# Reshaping a minibinder against a Nostoc DUF3368 protein

The target was a DUF3368 domain-containing protein from Nostoc, possibly a single domain of the full protein. Its binding site combined a hydrophobic patch (Phe12, Leu16, Leu118 and Ile121), an acidic loop (Asp99 and Asp100) leading into Ser101 and Thr102, and several basic side chains (Lys15, Arg104, Arg105, Lys108 and Lys122).

Target sequence: MQIVLNSSPLIFLAKLSYLNQFIEYPDDFYIPQSVAEEISAKSDPASQTIQTLINTGKLQVRTSSLKTLLNSLNQRLGKGESEAIALGIELNADYILLDDSTARREAKRLGLSIKGTLAVIKKL

The starting binder had 66 residues and met this site with two helices and the loop between them.

Starting binder sequence: NKILEKIKKLKKINKKKFKDYKKGWKEDLDMSSKEDRELYKKFVKFMYEELMDLVKEEIEDYLKNQ

All structures and binding outcomes here were computed, and none came from an assay. Each candidate carried two swaps in the binder and was compared with the parent, the best design up to that point.

## 1. Positions 20 and 29

The first candidate changed aspartate 20 to glutamine and leucine 29 to methionine. In the first helix, Asp20 had made a backbone hydrogen bond with the target's Ser101 while lying near the like-charged Asp100. In the loop, Leu29 had rested on the target's Leu118 and Lys122.

The prediction placed this candidate above the starting design, so it became the parent. Gln20 kept the backbone bond, and Met29 kept both of leucine's partners. Removing a negative charge beside Asp100 probably helped, although neither swap was tested alone.

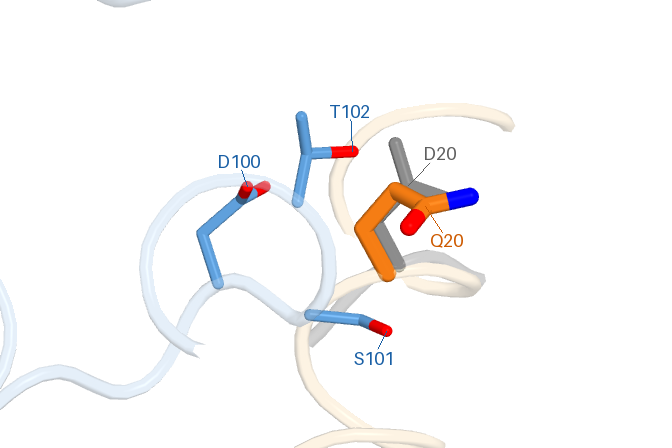
Aspartate 20 to glutamine near Asp100, Ser101 and Thr102, with the old side chain gray, the new one orange and target residues blue. Dashes in these pictures mark polar contacts in a single prediction; the text goes by what most predictions agree on, which may be fewer bonds.

## 2. Positions 27 and 29

Next came glutamate 27 to aspartate and methionine 29 to tyrosine. Glu27 had formed salt bridges with the target's Arg104 and Lys108, while Met29 lay against its Leu118 and Lys122.

I'd call this pair a heavy loser for predicted binding, and the parent stayed. The binder could not be placed reliably, so no contacts were available to explain the loss.

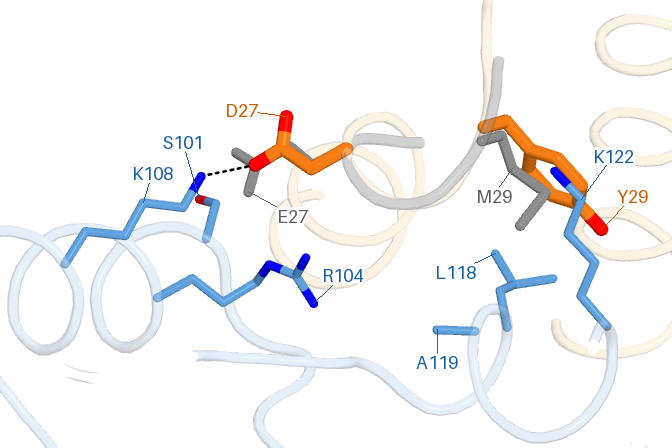
Glutamate 27 to aspartate and methionine 29 to tyrosine, near the target's Arg104, Lys108, Leu118 and Lys122.

## 3. Positions 20 and 28

This candidate changed glutamine 20 to glutamate and aspartate 28 to glutamate. Gln20 had bonded to the target's Ser101 backbone. Asp28 had paired with the target's Arg104, hydrogen-bonded to the Gly116 backbone and touched Ala119.

Given these swaps, the model expected diminished binding, and both were dropped. The glutamates added hydrogen bonds, but Glu20 sat near the target's Asp100 and Glu28 reached toward its Asp99. Repulsion from the acidic loop may have outweighed the extra bonds.

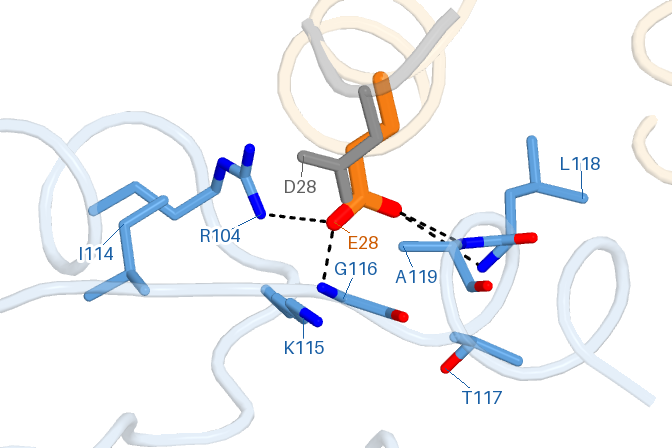
Aspartate 28 to glutamate beside the target's Arg104, Gly116, Leu118 and Ala119.

## 4. Positions 36 and 43

In the second helix, the swaps were aspartate 36 to proline and phenylalanine 43 to tyrosine. Asp36 had made a salt bridge with the target's Lys122, and Phe43 had nestled among its Leu16, Thr117, Leu118 and Ile121.

Predicted binding was worse than the parent's, so neither swap was kept. Tyr43 found a hydrogen bond to the target's Tyr18, but Pro36 made no lasting contact. The lost salt bridge, or a hydroxyl brought into a greasy patch, could have been the cost.

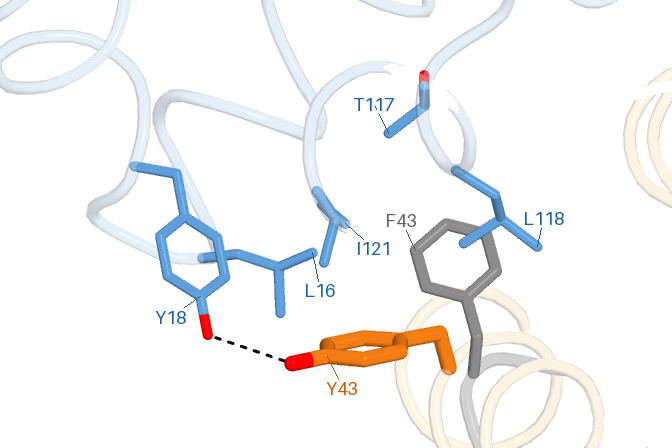
Phenylalanine 43 to tyrosine among the target's Leu16, Tyr18, Leu118 and Ile121.

## 5. Positions 21 and 25

Here the swaps were tyrosine 21 to aspartate and tryptophan 25 to tyrosine. Tyr21 had covered the target's Ser8, Phe12, Asp99 and Asp100. Trp25 had lain against its Phe12 and Leu118 and hydrogen-bonded to Asp99.

The calculation put this candidate far below the parent, and it was discarded. No trustworthy bound arrangement emerged. Plausibly, shrinking both aromatics removed central packing while bringing another acid to the acidic loop.

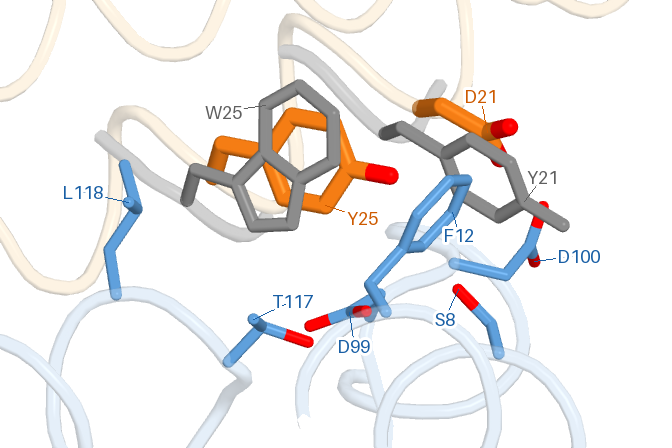
Tryptophan 25 to tyrosine and tyrosine 21 to aspartate, facing the target's Phe12, Asp99, Asp100 and Leu118.

## 6. Positions 20 and 51

This candidate changed glutamine 20 to tryptophan and leucine 51 to alanine. Gln20 had its backbone bond to the target's Ser101, while Leu51 had no consistent partner on the target.

I'd count this as a loser for modelled binding, leaving the parent in place. Trp20 kept the backbone bond and added nothing, and Ala51 stayed out of the interface. The contacts did not account for the decline.

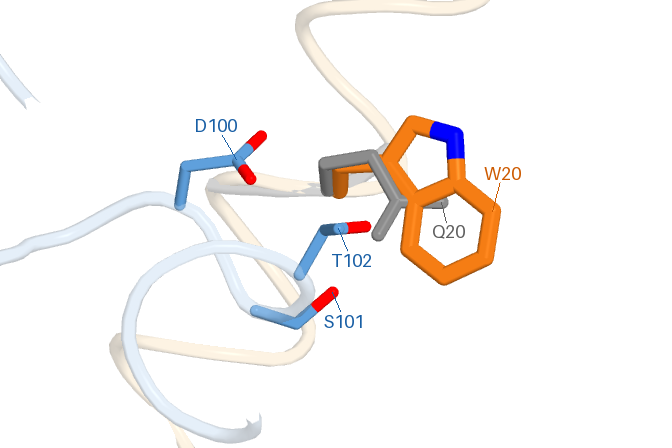
Glutamine 20 to tryptophan near the target's Asp100, Ser101 and Thr102.

## 7. Positions 43 and 50

The next swaps were phenylalanine 43 to methionine and glutamate 50 to aspartate. Phe43 had sat on the target's Leu16, Thr117, Leu118 and Ile121, while Glu50 only grazed its Lys15.

With this pair, the model expected improved binding, and the candidate became the parent. Met43 traded the target's Ile121 for Phe12, and Asp50 formed a salt bridge with Lys15. A flexible chain fitting the patch, the firmer charge pairing, or both could explain the gain.

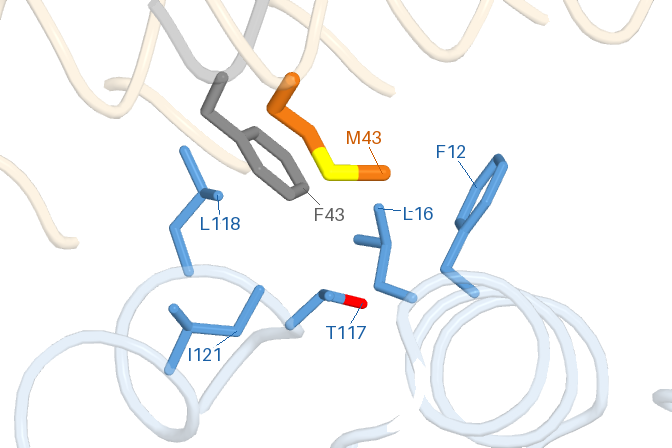
Phenylalanine 43 to methionine among the target's Phe12, Leu16, Thr117, Leu118 and Ile121.

## 8. Positions 13 and 47

This candidate changed isoleucine 13 to glutamate and methionine 47 to leucine. Ile13 had made no regular contact with the target, and Met47 by now only brushed the target's Phe12.

Computed binding was far better than the parent's, and both swaps were carried forward. Leu47 settled against Phe12, while Glu13 stayed off the target. Elsewhere, the binder's Gly24 gained a backbone hydrogen bond to the target's Arg104, and Trp25 reached the target's Thr117. Leucine may have seated the helices better, though Glu13 could have contributed indirectly.

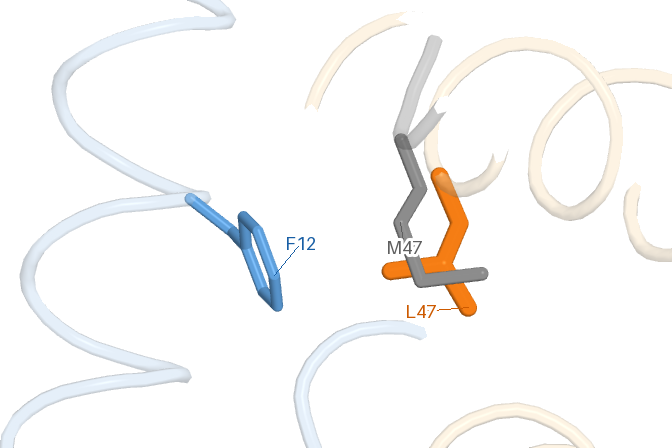
Methionine 47 to leucine beside the target's Phe12.

## 9. Positions 25 and 43

The swaps here were tryptophan 25 to phenylalanine and methionine 43 to phenylalanine. Trp25 had touched the target's Phe12, Thr117 and Leu118 and hydrogen-bonded to its Asp99. Met43 now lay on the target's Leu16, Leu118 and Ile121.

The prediction ranked this candidate far beneath the parent, which stayed. Phe43 kept methionine's partners, but Phe25 lost Thr117 and the bond to Asp99. Phenylalanine lacks tryptophan's ring NH, making position 25 the likelier source of trouble.

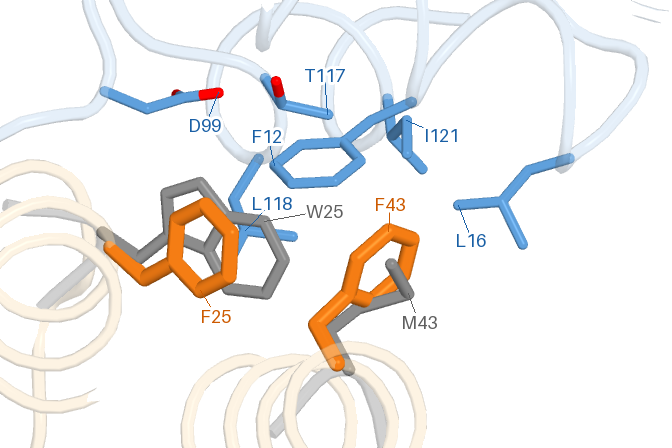
Tryptophan 25 to phenylalanine and methionine 43 to phenylalanine, near the target's Phe12, Leu16, Asp99 and Leu118.

## 10. Positions 17 and 41

This candidate changed lysine 17 to arginine and lysine 41 to glutamate. Neither lysine had held a steady contact with the target in the parent.

I'd call these swaps neutral for predicted binding, and they were not adopted. Neither new side chain engaged the target, which probably explains why even a charge reversal mattered little.

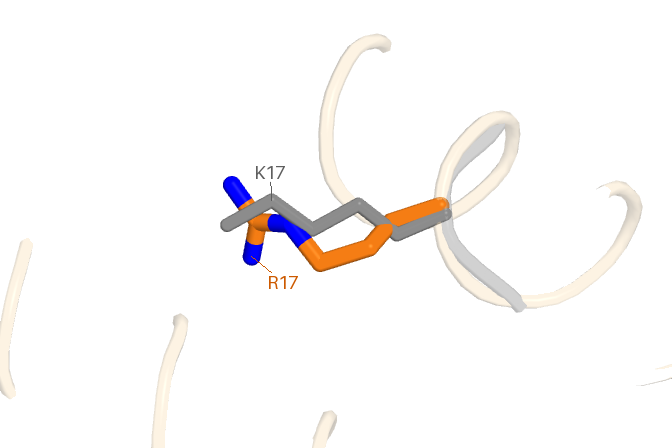
Lysine 17 to arginine, with no target residue near enough to draw.

## 11. Positions 23 and 39

Next were lysine 23 to arginine and leucine 39 to phenylalanine. Lys23 had leaned on the target's Ser101, close to the like-charged Arg105, and Leu39 had rested on the target's Lys122.

The model expected weaker binding from this pair, so the parent remained. Arg23 scarcely reached Ser101. Phe39 spread onto the target's Leu118 and Ile121, but the binder's Asp36 and Met43 each lost a packing contact, suggesting that the ring crowded its neighbors.

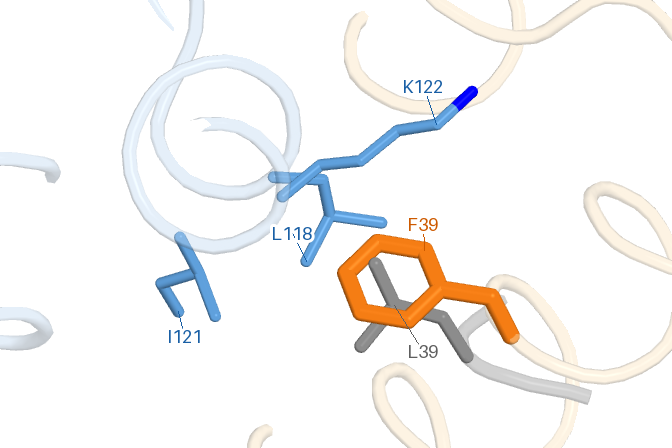
Leucine 39 to phenylalanine against the target's Leu118, Ile121 and Lys122.

## 12. Positions 43 and 47

This candidate changed methionine 43 to isoleucine and leucine 47 to tyrosine. Met43 had contacted the target's Leu16, Leu118 and Ile121, and Leu47 its Phe12.

Modelled binding was much worse than the parent's, and the pair was dropped. Ile43 touched only the target's Thr117 and Leu118. Tyr47 still met Phe12, but the binder's Gly24 lost its bond to the target's Arg104. A branched chain and a bulky ring may have fitted this patch poorly.

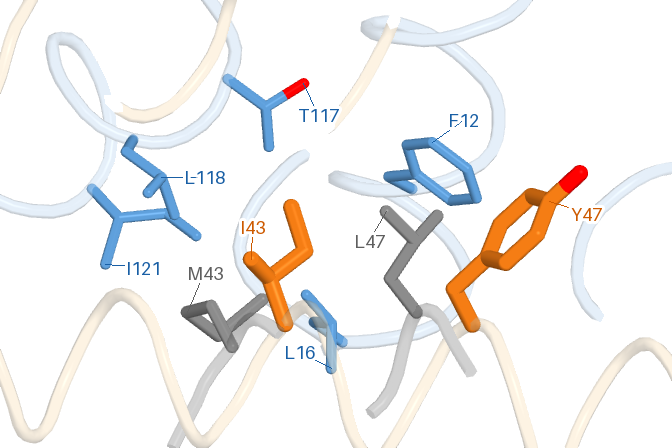
Methionine 43 to isoleucine and leucine 47 to tyrosine, near the target's Phe12, Leu16, Leu118 and Ile121.

## 13. Positions 23 and 27

The swaps were lysine 23 to arginine and glutamate 27 to glutamine. Lys23 had touched the target's Ser101, and Glu27 had bridged its Arg104 and Lys108.

The calculation placed this candidate about level with the parent, which was retained. Arg23 again only skimmed Ser101, and Gln27 replaced the salt bridges with a hydrogen bond to Arg104. A neutral polar chain of the same length apparently sufficed at 27.

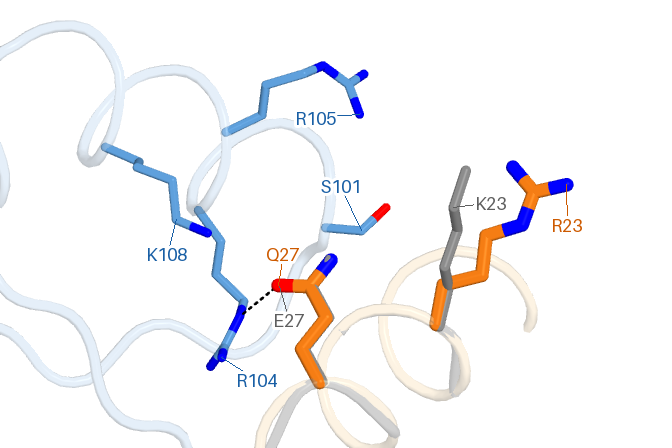
Glutamate 27 to glutamine and lysine 23 to arginine, near the target's Ser101, Arg104, Arg105 and Lys108.

## 14. Positions 39 and 54

This candidate changed leucine 39 to phenylalanine and leucine 54 to phenylalanine. Leu39 had lain on the target's Lys122, while Leu54 had no stable target contact.

I'd judge this a major loser for computed binding, and the parent stood. Phe39 again reached the target's Leu118 and Ile121 while the binder's Asp36 stopped packing against Lys122. Phe54 hardly met the target. With arginine 23 tolerated in candidate 13, suspicion fell on Phe39, shared by two losing candidates.

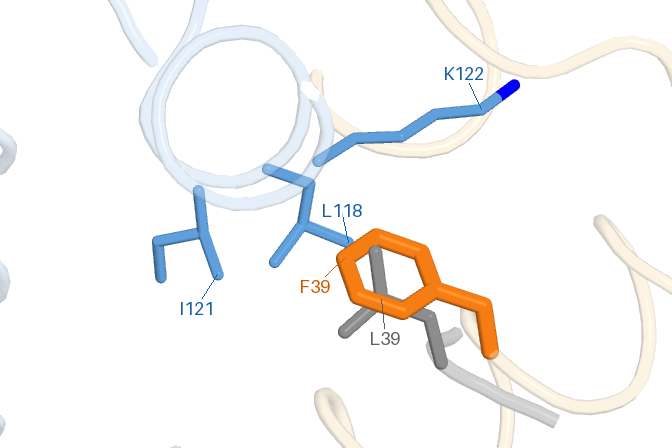
Leucine 39 to phenylalanine beside the target's Leu118, Ile121 and Lys122.

## 15. Positions 20 and 23

Here the swaps were glutamine 20 to glutamate and lysine 23 to leucine. In this parent, Gln20 lay against the target's Asp100 and hydrogen-bonded to its Ser101 backbone and to Thr102. Lys23 rested on Ser101.

Given this pair, the model expected greatly diminished binding, and neither swap survived. The binder shifted on the target, and Leu23 made only glancing contact with Ser101. Glu20 still made hydrogen bonds but restored the negative charge beside Asp100, a likely contributor.

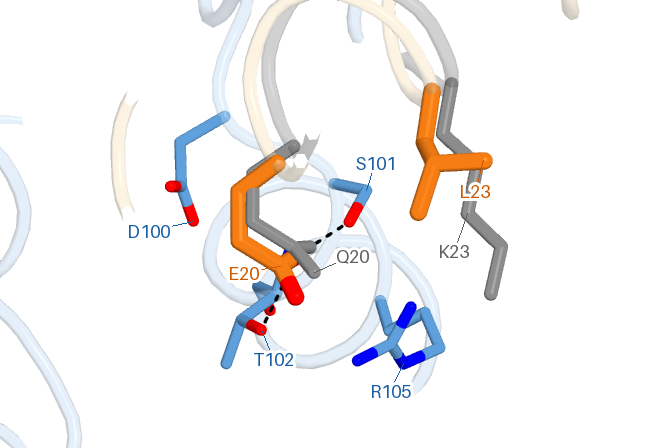
Glutamine 20 to glutamate and lysine 23 to leucine, near the target's Asp100, Ser101, Thr102 and Arg105.

## 16. Positions 20 and 47

This candidate changed glutamine 20 to asparagine and leucine 47 to methionine. Gln20 had engaged the target's Asp100, Ser101 and Thr102, and Leu47 its Phe12.

Predicted binding fell short of the parent's, so the swaps were set aside. Asn20 hydrogen-bonded to Asp100 but lost Thr102, perhaps for lack of reach. Met47 still touched Phe12, though undoing the earlier leucine swap may also have cost something.

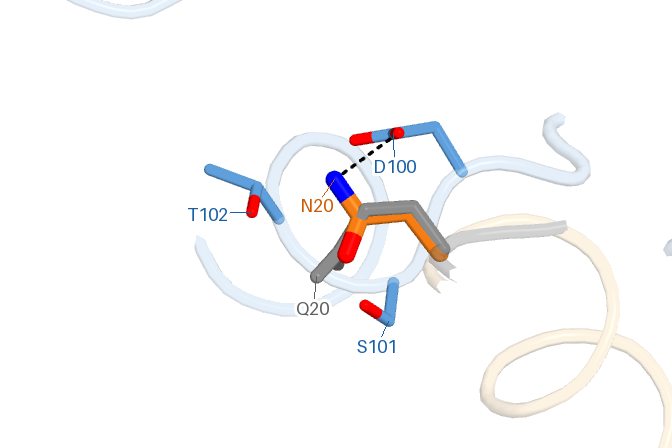
Glutamine 20 to asparagine near the target's Asp100, Ser101 and Thr102.

## 17. Positions 27 and 29

The next swaps were glutamate 27 to serine and methionine 29 to glutamate. Glu27 had paired with the target's Arg104 and Lys108, and Met29 had covered its Leu118.

The prediction put this candidate far below the parent, and it was rejected. The binder's placement was too uncertain to read contacts. Serine may have been too short for the basic pair, and glutamate was probably a poor partner for Leu118.

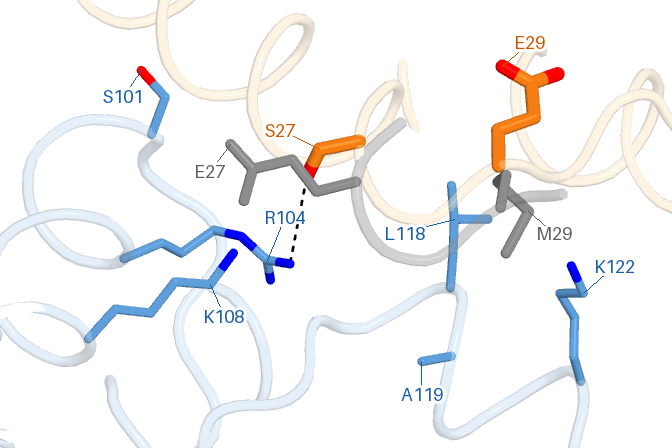
Methionine 29 to glutamate and glutamate 27 to serine, near the target's Arg104, Lys108, Leu118 and Lys122.

## 18. Positions 20 and 46

This candidate changed glutamine 20 to methionine and phenylalanine 46 to methionine. Gln20 had met the target's Asp100, Ser101 and Thr102, while Phe46 sat on its Phe12 and Leu16.

I'd call it a loser for expected binding, and the parent was kept. Met46 retained both partners and added the target's Lys15, but Met20 gave up the hydrogen bonds to Thr102. Losing either the amide or the aromatic ring could have been responsible.

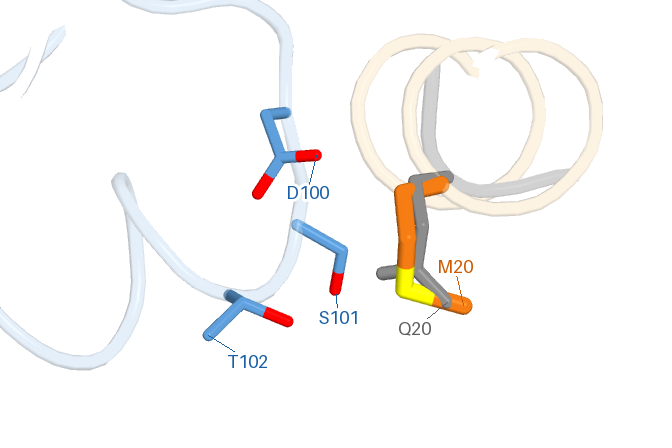
Glutamine 20 to methionine near the target's Asp100, Ser101 and Thr102.

## 19. Positions 25 and 50

The swaps were tryptophan 25 to threonine and aspartate 50 to phenylalanine. Trp25 had spanned the target's Phe12, Asp99, Thr117 and Leu118, and Asp50 had formed a salt bridge with its Lys15.

The model expected much weaker binding, so the parent stayed. Thr25 touched only Leu118, and Phe50 left Lys15 for the target's Ser7, Ser8 and Ile11. That new packing apparently could not replace the tryptophan and the salt bridge.

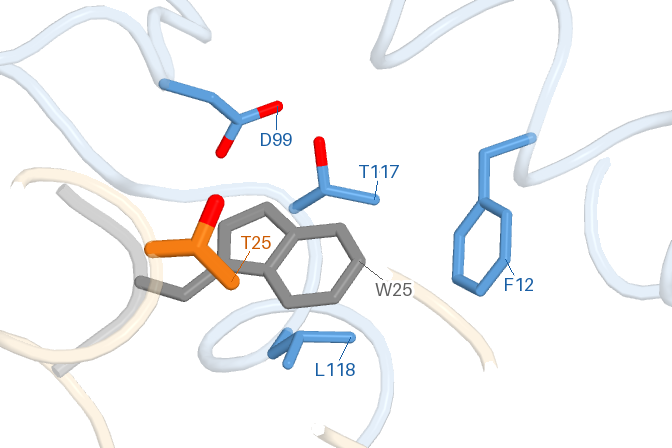
Tryptophan 25 to threonine near the target's Phe12, Asp99, Thr117 and Leu118.

## The final design

Candidate 8 was the best overall, carrying Glu13, Gln20, Met29, Met43, Leu47 and Asp50 from candidates 1, 7 and 8. It was predicted to bind far better than the starting design, with a confidently modelled interface.

Final binder sequence: NKILEKIKKLKKENKKKFKQYKKGWKEDMDMSSKEDRELYKKMVKFLYEDLMDLVKEEIEDYLKNQ

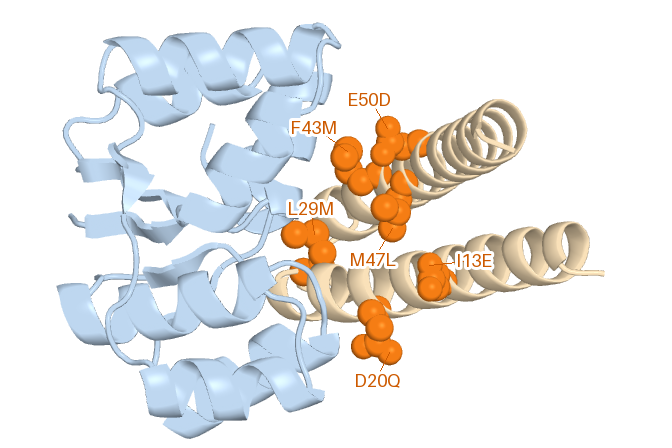
The whole final complex, with the target pale blue, the binder pale orange and side chains that differ from the start as orange spheres.

## What the target wanted from a binder

The predictions favored an aromatic center, with the binder's Tyr21 and Trp25 spanning the target's Phe12 and acidic loop, and Trp25 hydrogen-bonding to Asp99. Every candidate that replaced this tryptophan fared far worse. Over the target's hydrophobic patch, they favored methionine at binder positions 29 and 43, leucine at 39 and 47, and phenylalanine at 46.

Among polar positions, the predictions favored glutamine at 20, neutral beside the target's Asp100 yet long enough to reach Thr102. The binder's Asp28, Asp36 and Asp50 suited the target's Arg104, Lys122 and Lys15, respectively, while position 27 accepted glutamate or glutamine.

The changes to avoid, by these predictions, were acids reaching toward the target's Asp99 and Asp100, shorter side chains at 27, tyrosine or glutamate at 29, and aromatic rings at 39, 43 or 47. Because swaps always came in pairs, each of these single-position preferences remained an inference.